Client: My target is a bacterial AraC/XylS-type helix-turn-helix protein, or possibly one domain of it. Where does my nanobody sit?

Target: MLLSKSGDTLFNLADQEGRYGRIAAVLQEIHTNYSSTLNVADLANAANMSVSSFHTAFRNVTLESPIQYIKKVRLNKGRELICFQGKRVNEAADMVGYSSAAQFSREFKRQFNLAPKDAAHQAA

Starting nanobody: EVQLQASGGGLVQPGGSLRLSCAASGITISLYEMSWYRQAPGKQREVVATIFVDGITRYQDSVEGRFTISRDMAKNTVYLQMNSLKPEDTAVYFCNAESVETIGKEYWGQGTQVTVSS

The predicted pose of the binder on its target:
Amino acid sequence: MLLSKSGDTLFNLADQEGRYGRIAAVLQEIHTNYSSTLNVADLANAANMSVSSFHTAFRNVTLESPIQYIKKVRLNKGRELICFQGKRVNEAADMVGYSSAAQFSREFKRQFNLAPKDAAHQAA
Amino acid sequence: EVQLQASGGGLVQPGGSLRLSCAASGITISLYEMSWYRQAPGKQREVVATIFVDGITRYQDSVEGRFTISRDMAKNTVYLQMNSLKPEDTAVYFCNAESVETIGKEYWGQGTQVTVSS
Repeated sequence: MLLSKSGDTLFNLADQEGRYGRIAAVLQEIHTNYSSTLNVADLANAANMSVSSFHTAFRNVTLESPIQYIKKVRLNKGRELICFQGKRVNEAADMVGYSSAAQFSREFKRQFNLAPKDAAHQAA
Repeated sequence: EVQLQASGGGLVQPGGSLRLSCAASGITISLYEMSWYRQAPGKQREVVATIFVDGITRYQDSVEGRFTISRDMAKNTVYLQMNSLKPEDTAVYFCNAESVETIGKEYWGQGTQVTVSS
């Protein structure tokens, strides 16, 4: 097999598939571990990418920055806990990885246009 | 110690322009999602513009085409150029930095008042 003709092309295709697969693995990591302490530099490292390359690749796949994507995951899960499992607001905040119930409530209201307490009442 | 110092607010007539500045110390702004928020009296604080680590920008619909967020890495400063100002742009404007190292950790600057009235 002549490496110079086909090797560069096969390498580029394999590299693209590898980068796609590594972003997909990071997404699974986020959806599995959204409540743990997450750090974009560690996610980029797990994807074997620089932070800059990781931000670009992540946006190409998800259309969001890593921070905004993780916030969406946490807040959606928090809403499920409050609305469908009857959790109190401070319990839901803690369960999804927020260290401050106040920050959770502010960001929840920004995303859903409804305070968490009001979402709980509407679901009841 | 992280500090975000916002400045450049003032009183302008409708159709006028202002440039807000947010000088940061204690962080390197290229490693943060930098945003401008605003809060009008009696309303909740809302995001107006964000510049992401990869340089992409995003705007609230009501300001897109009129406002431009930018950053100067040498000065460690984020700007908001506000053109074609309208009375509904009247608010206190805040600079915000969101950490990529501890997701959920954010820093706020003090507000700068923007007033648009004839």

Consultant: On several helices and their adjoining loops, where hydrophobic side chains lie beside charged ones. Numbering runs sequentially along each chain, not by an antibody scheme. Nothing here is measured: structures and effects on binding are all model predictions.

Client: The first mutant combines Ile56Arg, Glu98Arg and Ser99Asp. Binder Ile56 rests on target Arg59, Glu98 pairs with target Lys71, and Ser99 grazes target Ile67.

Consultant: This is predicted to be severely damaging, with no reliable pose. Both arginines would face positive charges, a plausible cause, though the edits are not separated.

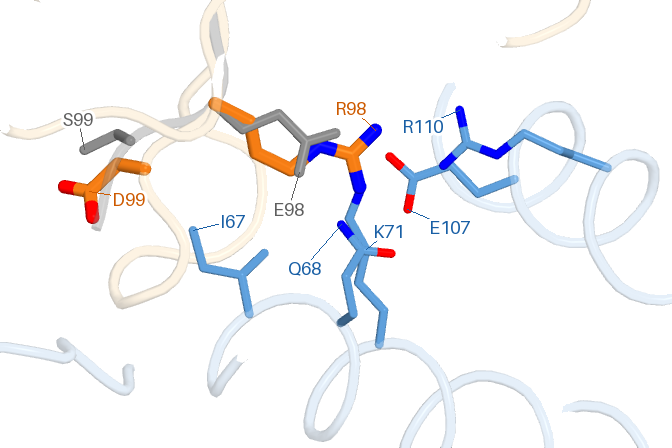
Glu98Arg and Ser99Asp overlaid on the earlier pose near target Ile67 and Lys71, with old side chains gray, new ones orange and target residues blue. Each close-up shows one of several predicted models, with close polar atoms joined by dashes; the description keeps to bonds found in a majority of the models.

Client: And Asp54Ala? This CDR2 aspartate touches target His55 and forms a salt bridge with target Arg59.

Consultant: The modelled interface deteriorates sharply, and the nanobody has no convincing placement. Alanine cannot pair with arginine, so that bridge is probably an anchor.

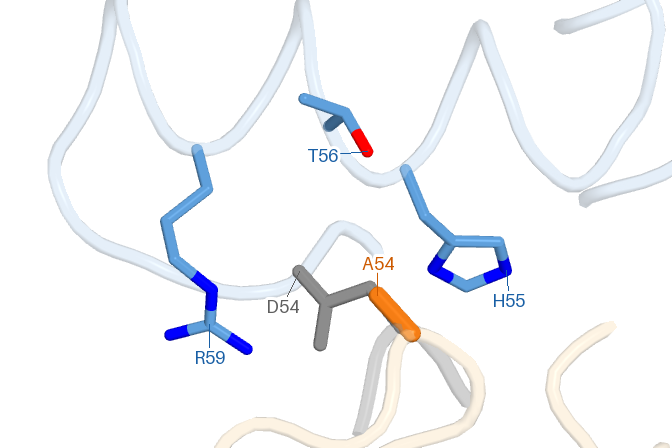
Asp54Ala overlaid on the earlier pose, beside target His55 and Arg59.

Client: Gly104Ser, in CDR3? The glycine's backbone hydrogen-bonds to target Gln103.

Consultant: It is predicted to be very damaging. Serine only brushes Gln103, and the backbone bond to target Val40 shifts from binder Val100 to Glu101. Adding a side chain may force the loop to rearrange.

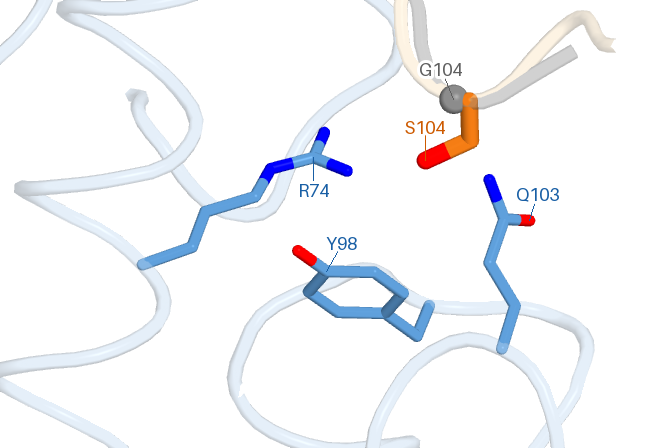
Gly104Ser with target Arg74, Tyr98 and Gln103.

Client: What about Phe52Trp, Val53Ala and Ile103Val? On the target, Phe52 contacts Arg59 and Ser65, Val53 contacts His55, and Ile103 nestles among Leu38, Val40, Ile67 and Ile70.

Consultant: The modelled interface deteriorates greatly. Tryptophan lies against target Gln68, alanine finds no steady partner, and valine lacks the old backbone bond to Leu38. CDR2 may be displaced, but no single edit can be blamed.

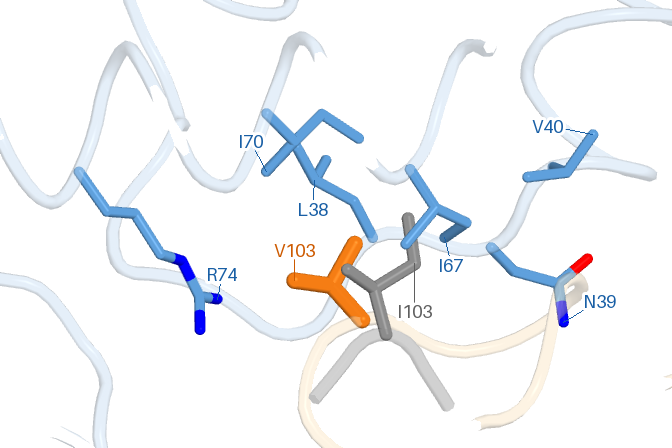
Ile103Val with target Leu38, Val40, Ile67 and Ile70.

Client: Glu98Asp keeps the charge that pairs with target Lys71. How does it fare?

Consultant: It is predicted to be strongly damaging. The bridge survives, but binder Glu33 loses target Gln68 and binder Arg58 loses target Glu64. Perhaps the shorter side chain pulls the nanobody out of position.

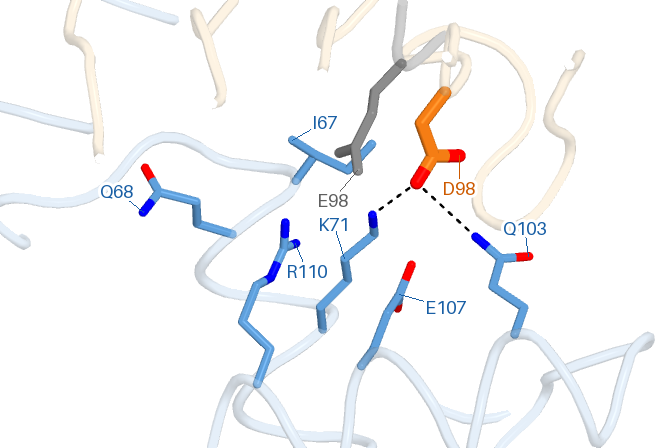
Glu98Asp with target Gln68, Lys71 and Gln103.

Client: Arg58Tyr? The arginine bridges to target Glu64 and bonds to the backbone of target Leu63, but sits near the like-charged target Arg59.

Consultant: The modelled interface deteriorates badly, leaving no dependable pose. The bridge apparently matters more than the nearby repulsion.

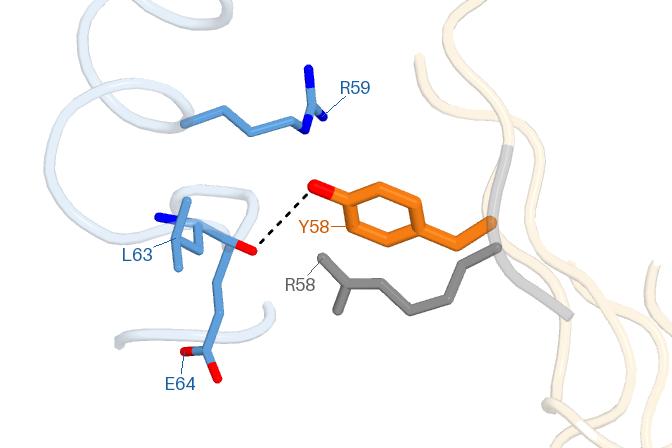
Arg58Tyr with target Arg59, Leu63 and Glu64.

Client: Next, Glu98Ile, Glu101Asp and Ile103Val. These alter the partner of target Lys71, a light contact with target Leu38 and Asn39, and the residue in the hydrophobic patch.

Consultant: Together they are predicted to be highly damaging, and no trustworthy pose emerges. Losing the charge opposite Lys71 is one candidate explanation.

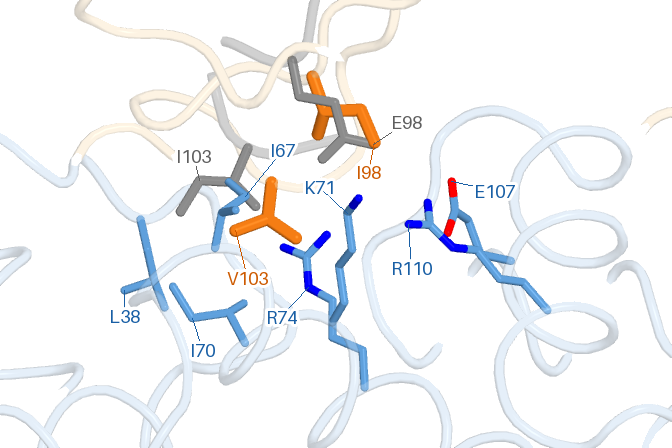
Ile103Val and Glu98Ile with target Leu38, Ile70 and Lys71.

Client: Val100Leu? This CDR3 valine bonds backbone to backbone with target Val40 and packs against it and target Ile67.

Consultant: The modelled interface improves, making this mutant the incumbent. Leucine keeps those contacts and also touches target His55, so its extra reach probably helps.

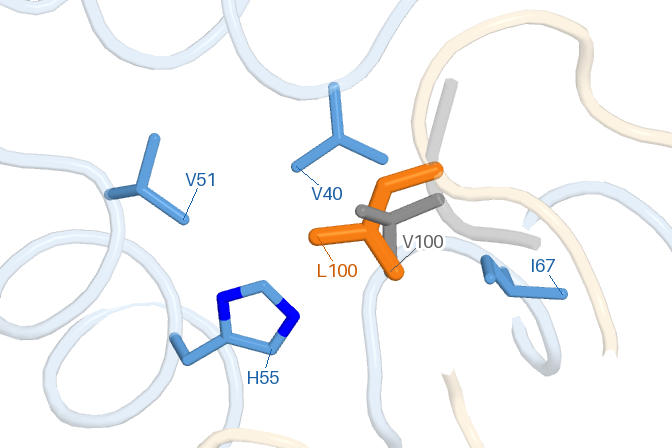
Val100Leu with target Val40, His55 and Ile67.

Client: Now Glu98Asn and Ile103Leu? Glu98 engages target Ile67, Gln68 and Lys71, while Ile103 holds the patch around target Leu38.

Consultant: The pair is predicted to be very damaging. Asparagine makes no salt bridge, leucine moves toward Lys71, and the backbone bonds to target Leu38 and Val40 disappear. Either edit could be unseating CDR3.

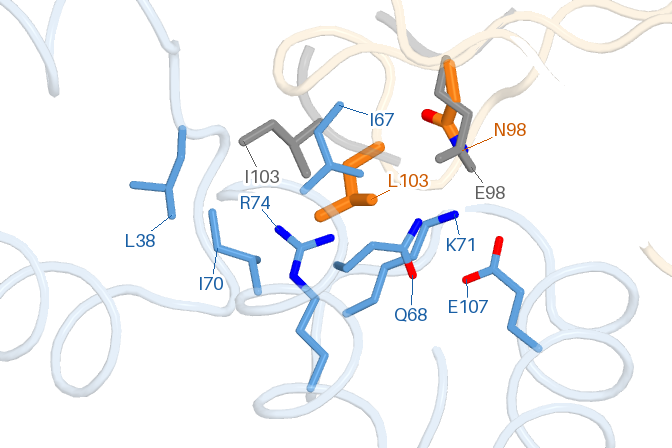
Ile103Leu and Glu98Asn with target Leu38, Ile70 and Lys71.

Client: Ser99Gly with Leu100Asp? The serine skims target Ile67, and the leucine touches target Val40, His55 and Ile67.

Consultant: This is predicted to be advantageous, and both edits enter the incumbent. Aspartate keeps only the Val40 contacts, while binder Ile103 gains target Asn39. The contacts hardly explain the gain; glycine may let the loop settle better.

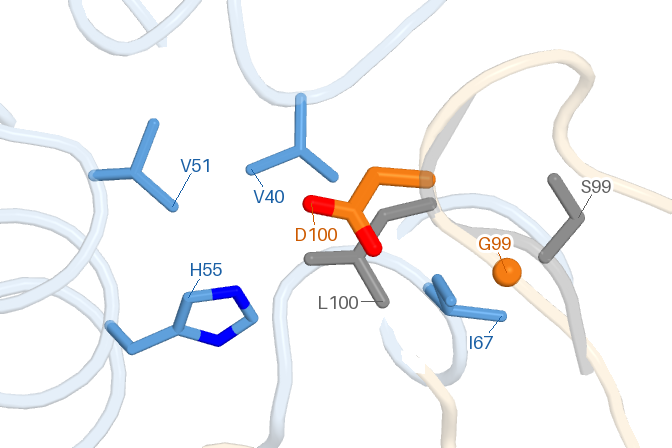
Leu100Asp and Ser99Gly with target Val40, His55 and Ile67.

Client: What if Gly99Ser restores the serine? The glycine has just a glancing contact with target Ile67.

Consultant: The modelled interface deteriorates markedly. Serine touches as little, but the pose shifts, and binder Glu33 and Phe52 both lose target Ser65. With Asp100 next door, glycine seems to matter for the backbone shape it allows.

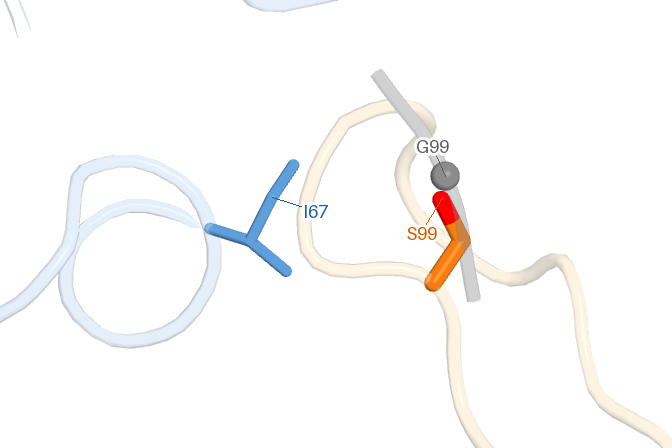
Gly99Ser beside target Ile67.

Client: Val53Trp and Ile56Phe? The old residues lean on target His55 and Arg59, respectively.

Consultant: That is predicted to be damaging, though less so than the earlier setbacks. Both contacts persist and tryptophan adds target Ser52, so the contacts leave the decline unexplained.

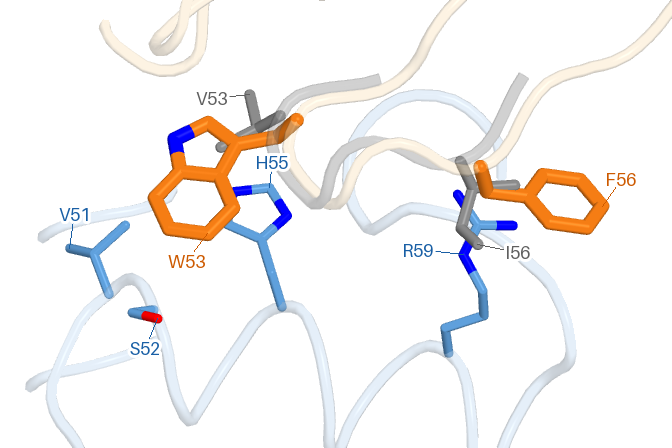
Val53Trp and Ile56Phe with target Ser52, His55 and Arg59.

Client: Glu33Asn with Arg58Tyr? Glu33, in CDR1, hydrogen-bonds to target Ser65 and Gln68, and Arg58 pairs with target Glu64.

Consultant: The modelled interface deteriorates steeply, with no credible pose. Arg58Tyr did that alone earlier, so this says little about Glu33Asn.

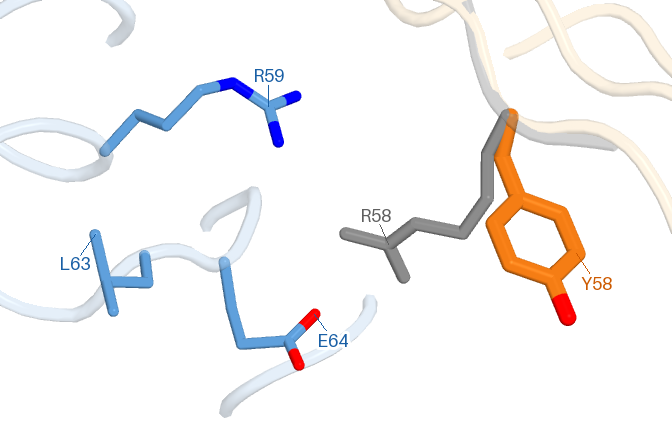
Arg58Tyr overlaid on the earlier pose, near target Arg59 and Glu64.

Client: Ile56Tyr, Asp100Glu and Ile103Val? On the target, Ile56 meets Arg59, Asp100 meets Val40, and Ile103 covers the patch from Leu38 to Ile70.

Consultant: This mutant is predicted to be advantageous and becomes the incumbent. Tyrosine stays on Arg59, and valine keeps the backbone bond to Leu38. Glutamate reaches target Ile67 and hydrogen-bonds to target His55, which may explain the gain, though the credit cannot be divided. Ile103Val, present in two earlier setbacks, evidently fits in this combination.

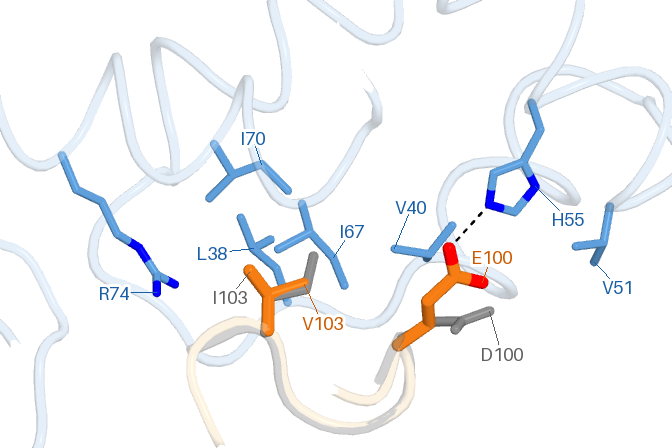
Ile103Val and Asp100Glu with target Leu38, Val40, His55 and Ile67.

Client: Arg58Lys, Gly99Gln and Glu106Arg? Arg58 bridges to target Glu64, Gly99 grazes target Ile67, and binder Glu106 bridges to target Arg106.

Consultant: They are predicted to be severely damaging. Lysine holds no steady contact, and glutamine adds none. The new arginine pairs with target Glu107 but approaches target Lys71 and Arg110. Repulsion, lost bridges and a stiffer loop could all contribute.

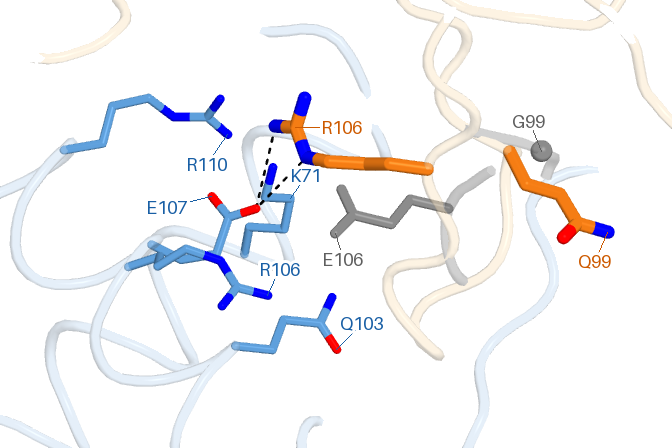
Glu106Arg and Gly99Gln with target Lys71, Arg106, Glu107 and Arg110.

Client: Phe52Tyr and Val103Trp? Phe52 lies on target Ser65 and Gln68, and Val103 on target Leu38, Ile67 and Ile70.

Consultant: The modelled interface deteriorates substantially. Tyrosine contacts target Arg59 and Ser65, while tryptophan gives up the hydrophobic patch and the backbone bonds. It is probably too bulky, although it is not tested alone.

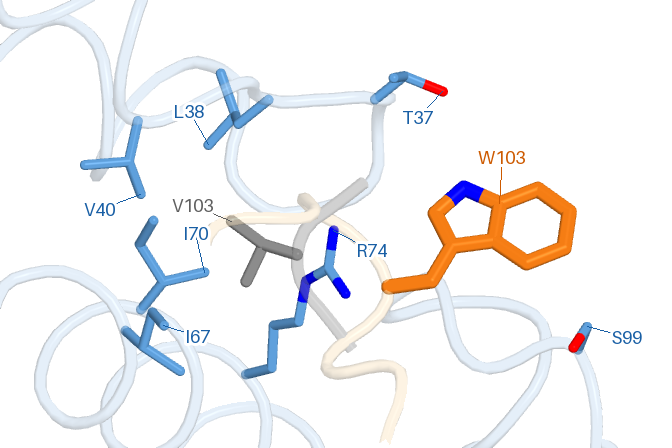
Val103Trp with target Leu38, Ile67, Ile70 and Arg74.

Client: And Phe52Ser, Arg58Tyr and Glu106Gln? The old residues contact target Ser65, Glu64 and Arg106, respectively.

Consultant: The prediction is that they are heavily damaging, with no reliable pose. Removing an aromatic ring and two salt bridges is a likely cause, and Arg58Tyr may suffice by itself.

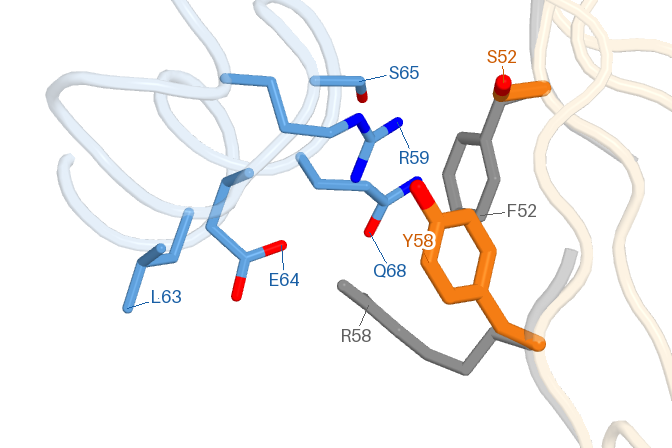
Arg58Tyr and Phe52Ser overlaid on the earlier pose, near target Glu64, Ser65 and Gln68.

Client: Which design is best overall?

Consultant: The incumbent carrying Ile56Tyr, Ser99Gly, Val100Glu and Ile103Val. Its modelled interface is confident and greatly improved over the start.

Final nanobody: EVQLQASGGGLVQPGGSLRLSCAASGITISLYEMSWYRQAPGKQREVVATIFVDGYTRYQDSVEGRFTISRDMAKNTVYLQMNSLKPEDTAVYFCNAEGEETVGKEYWGQGTQVTVSS

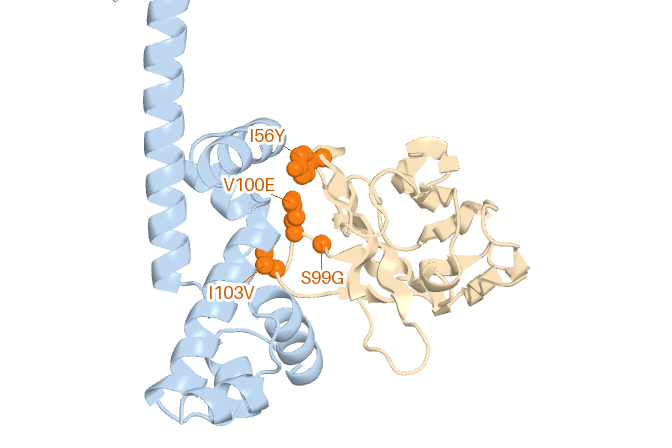
The whole final complex, with the target pale blue, the binder pale orange and side chains that differ from the start as orange spheres.

Client: So what does this target want from a binder?

Consultant: The predictions favor a CDR3 whose backbone bonds to target Leu38 and Val40, with valine or isoleucine at binder position 103 against target Ile67 and Ile70. They favor glycine at 104, glycine at 99 in the later loop, and a side chain at 100 that can reach target His55, with glutamate in the best design.

Around that core they favor matched charges: binder Asp54 with target Arg59, binder Arg58 with target Glu64, and binder Glu98 with target Lys71. Less directly, they support keeping binder Glu106 opposite target Arg106, with Glu33 and Phe52 beside target Ser65 and Gln68. They argue against removing those bridges, shortening Glu98, adding positive charge near the target's basic residues, or crowding position 103.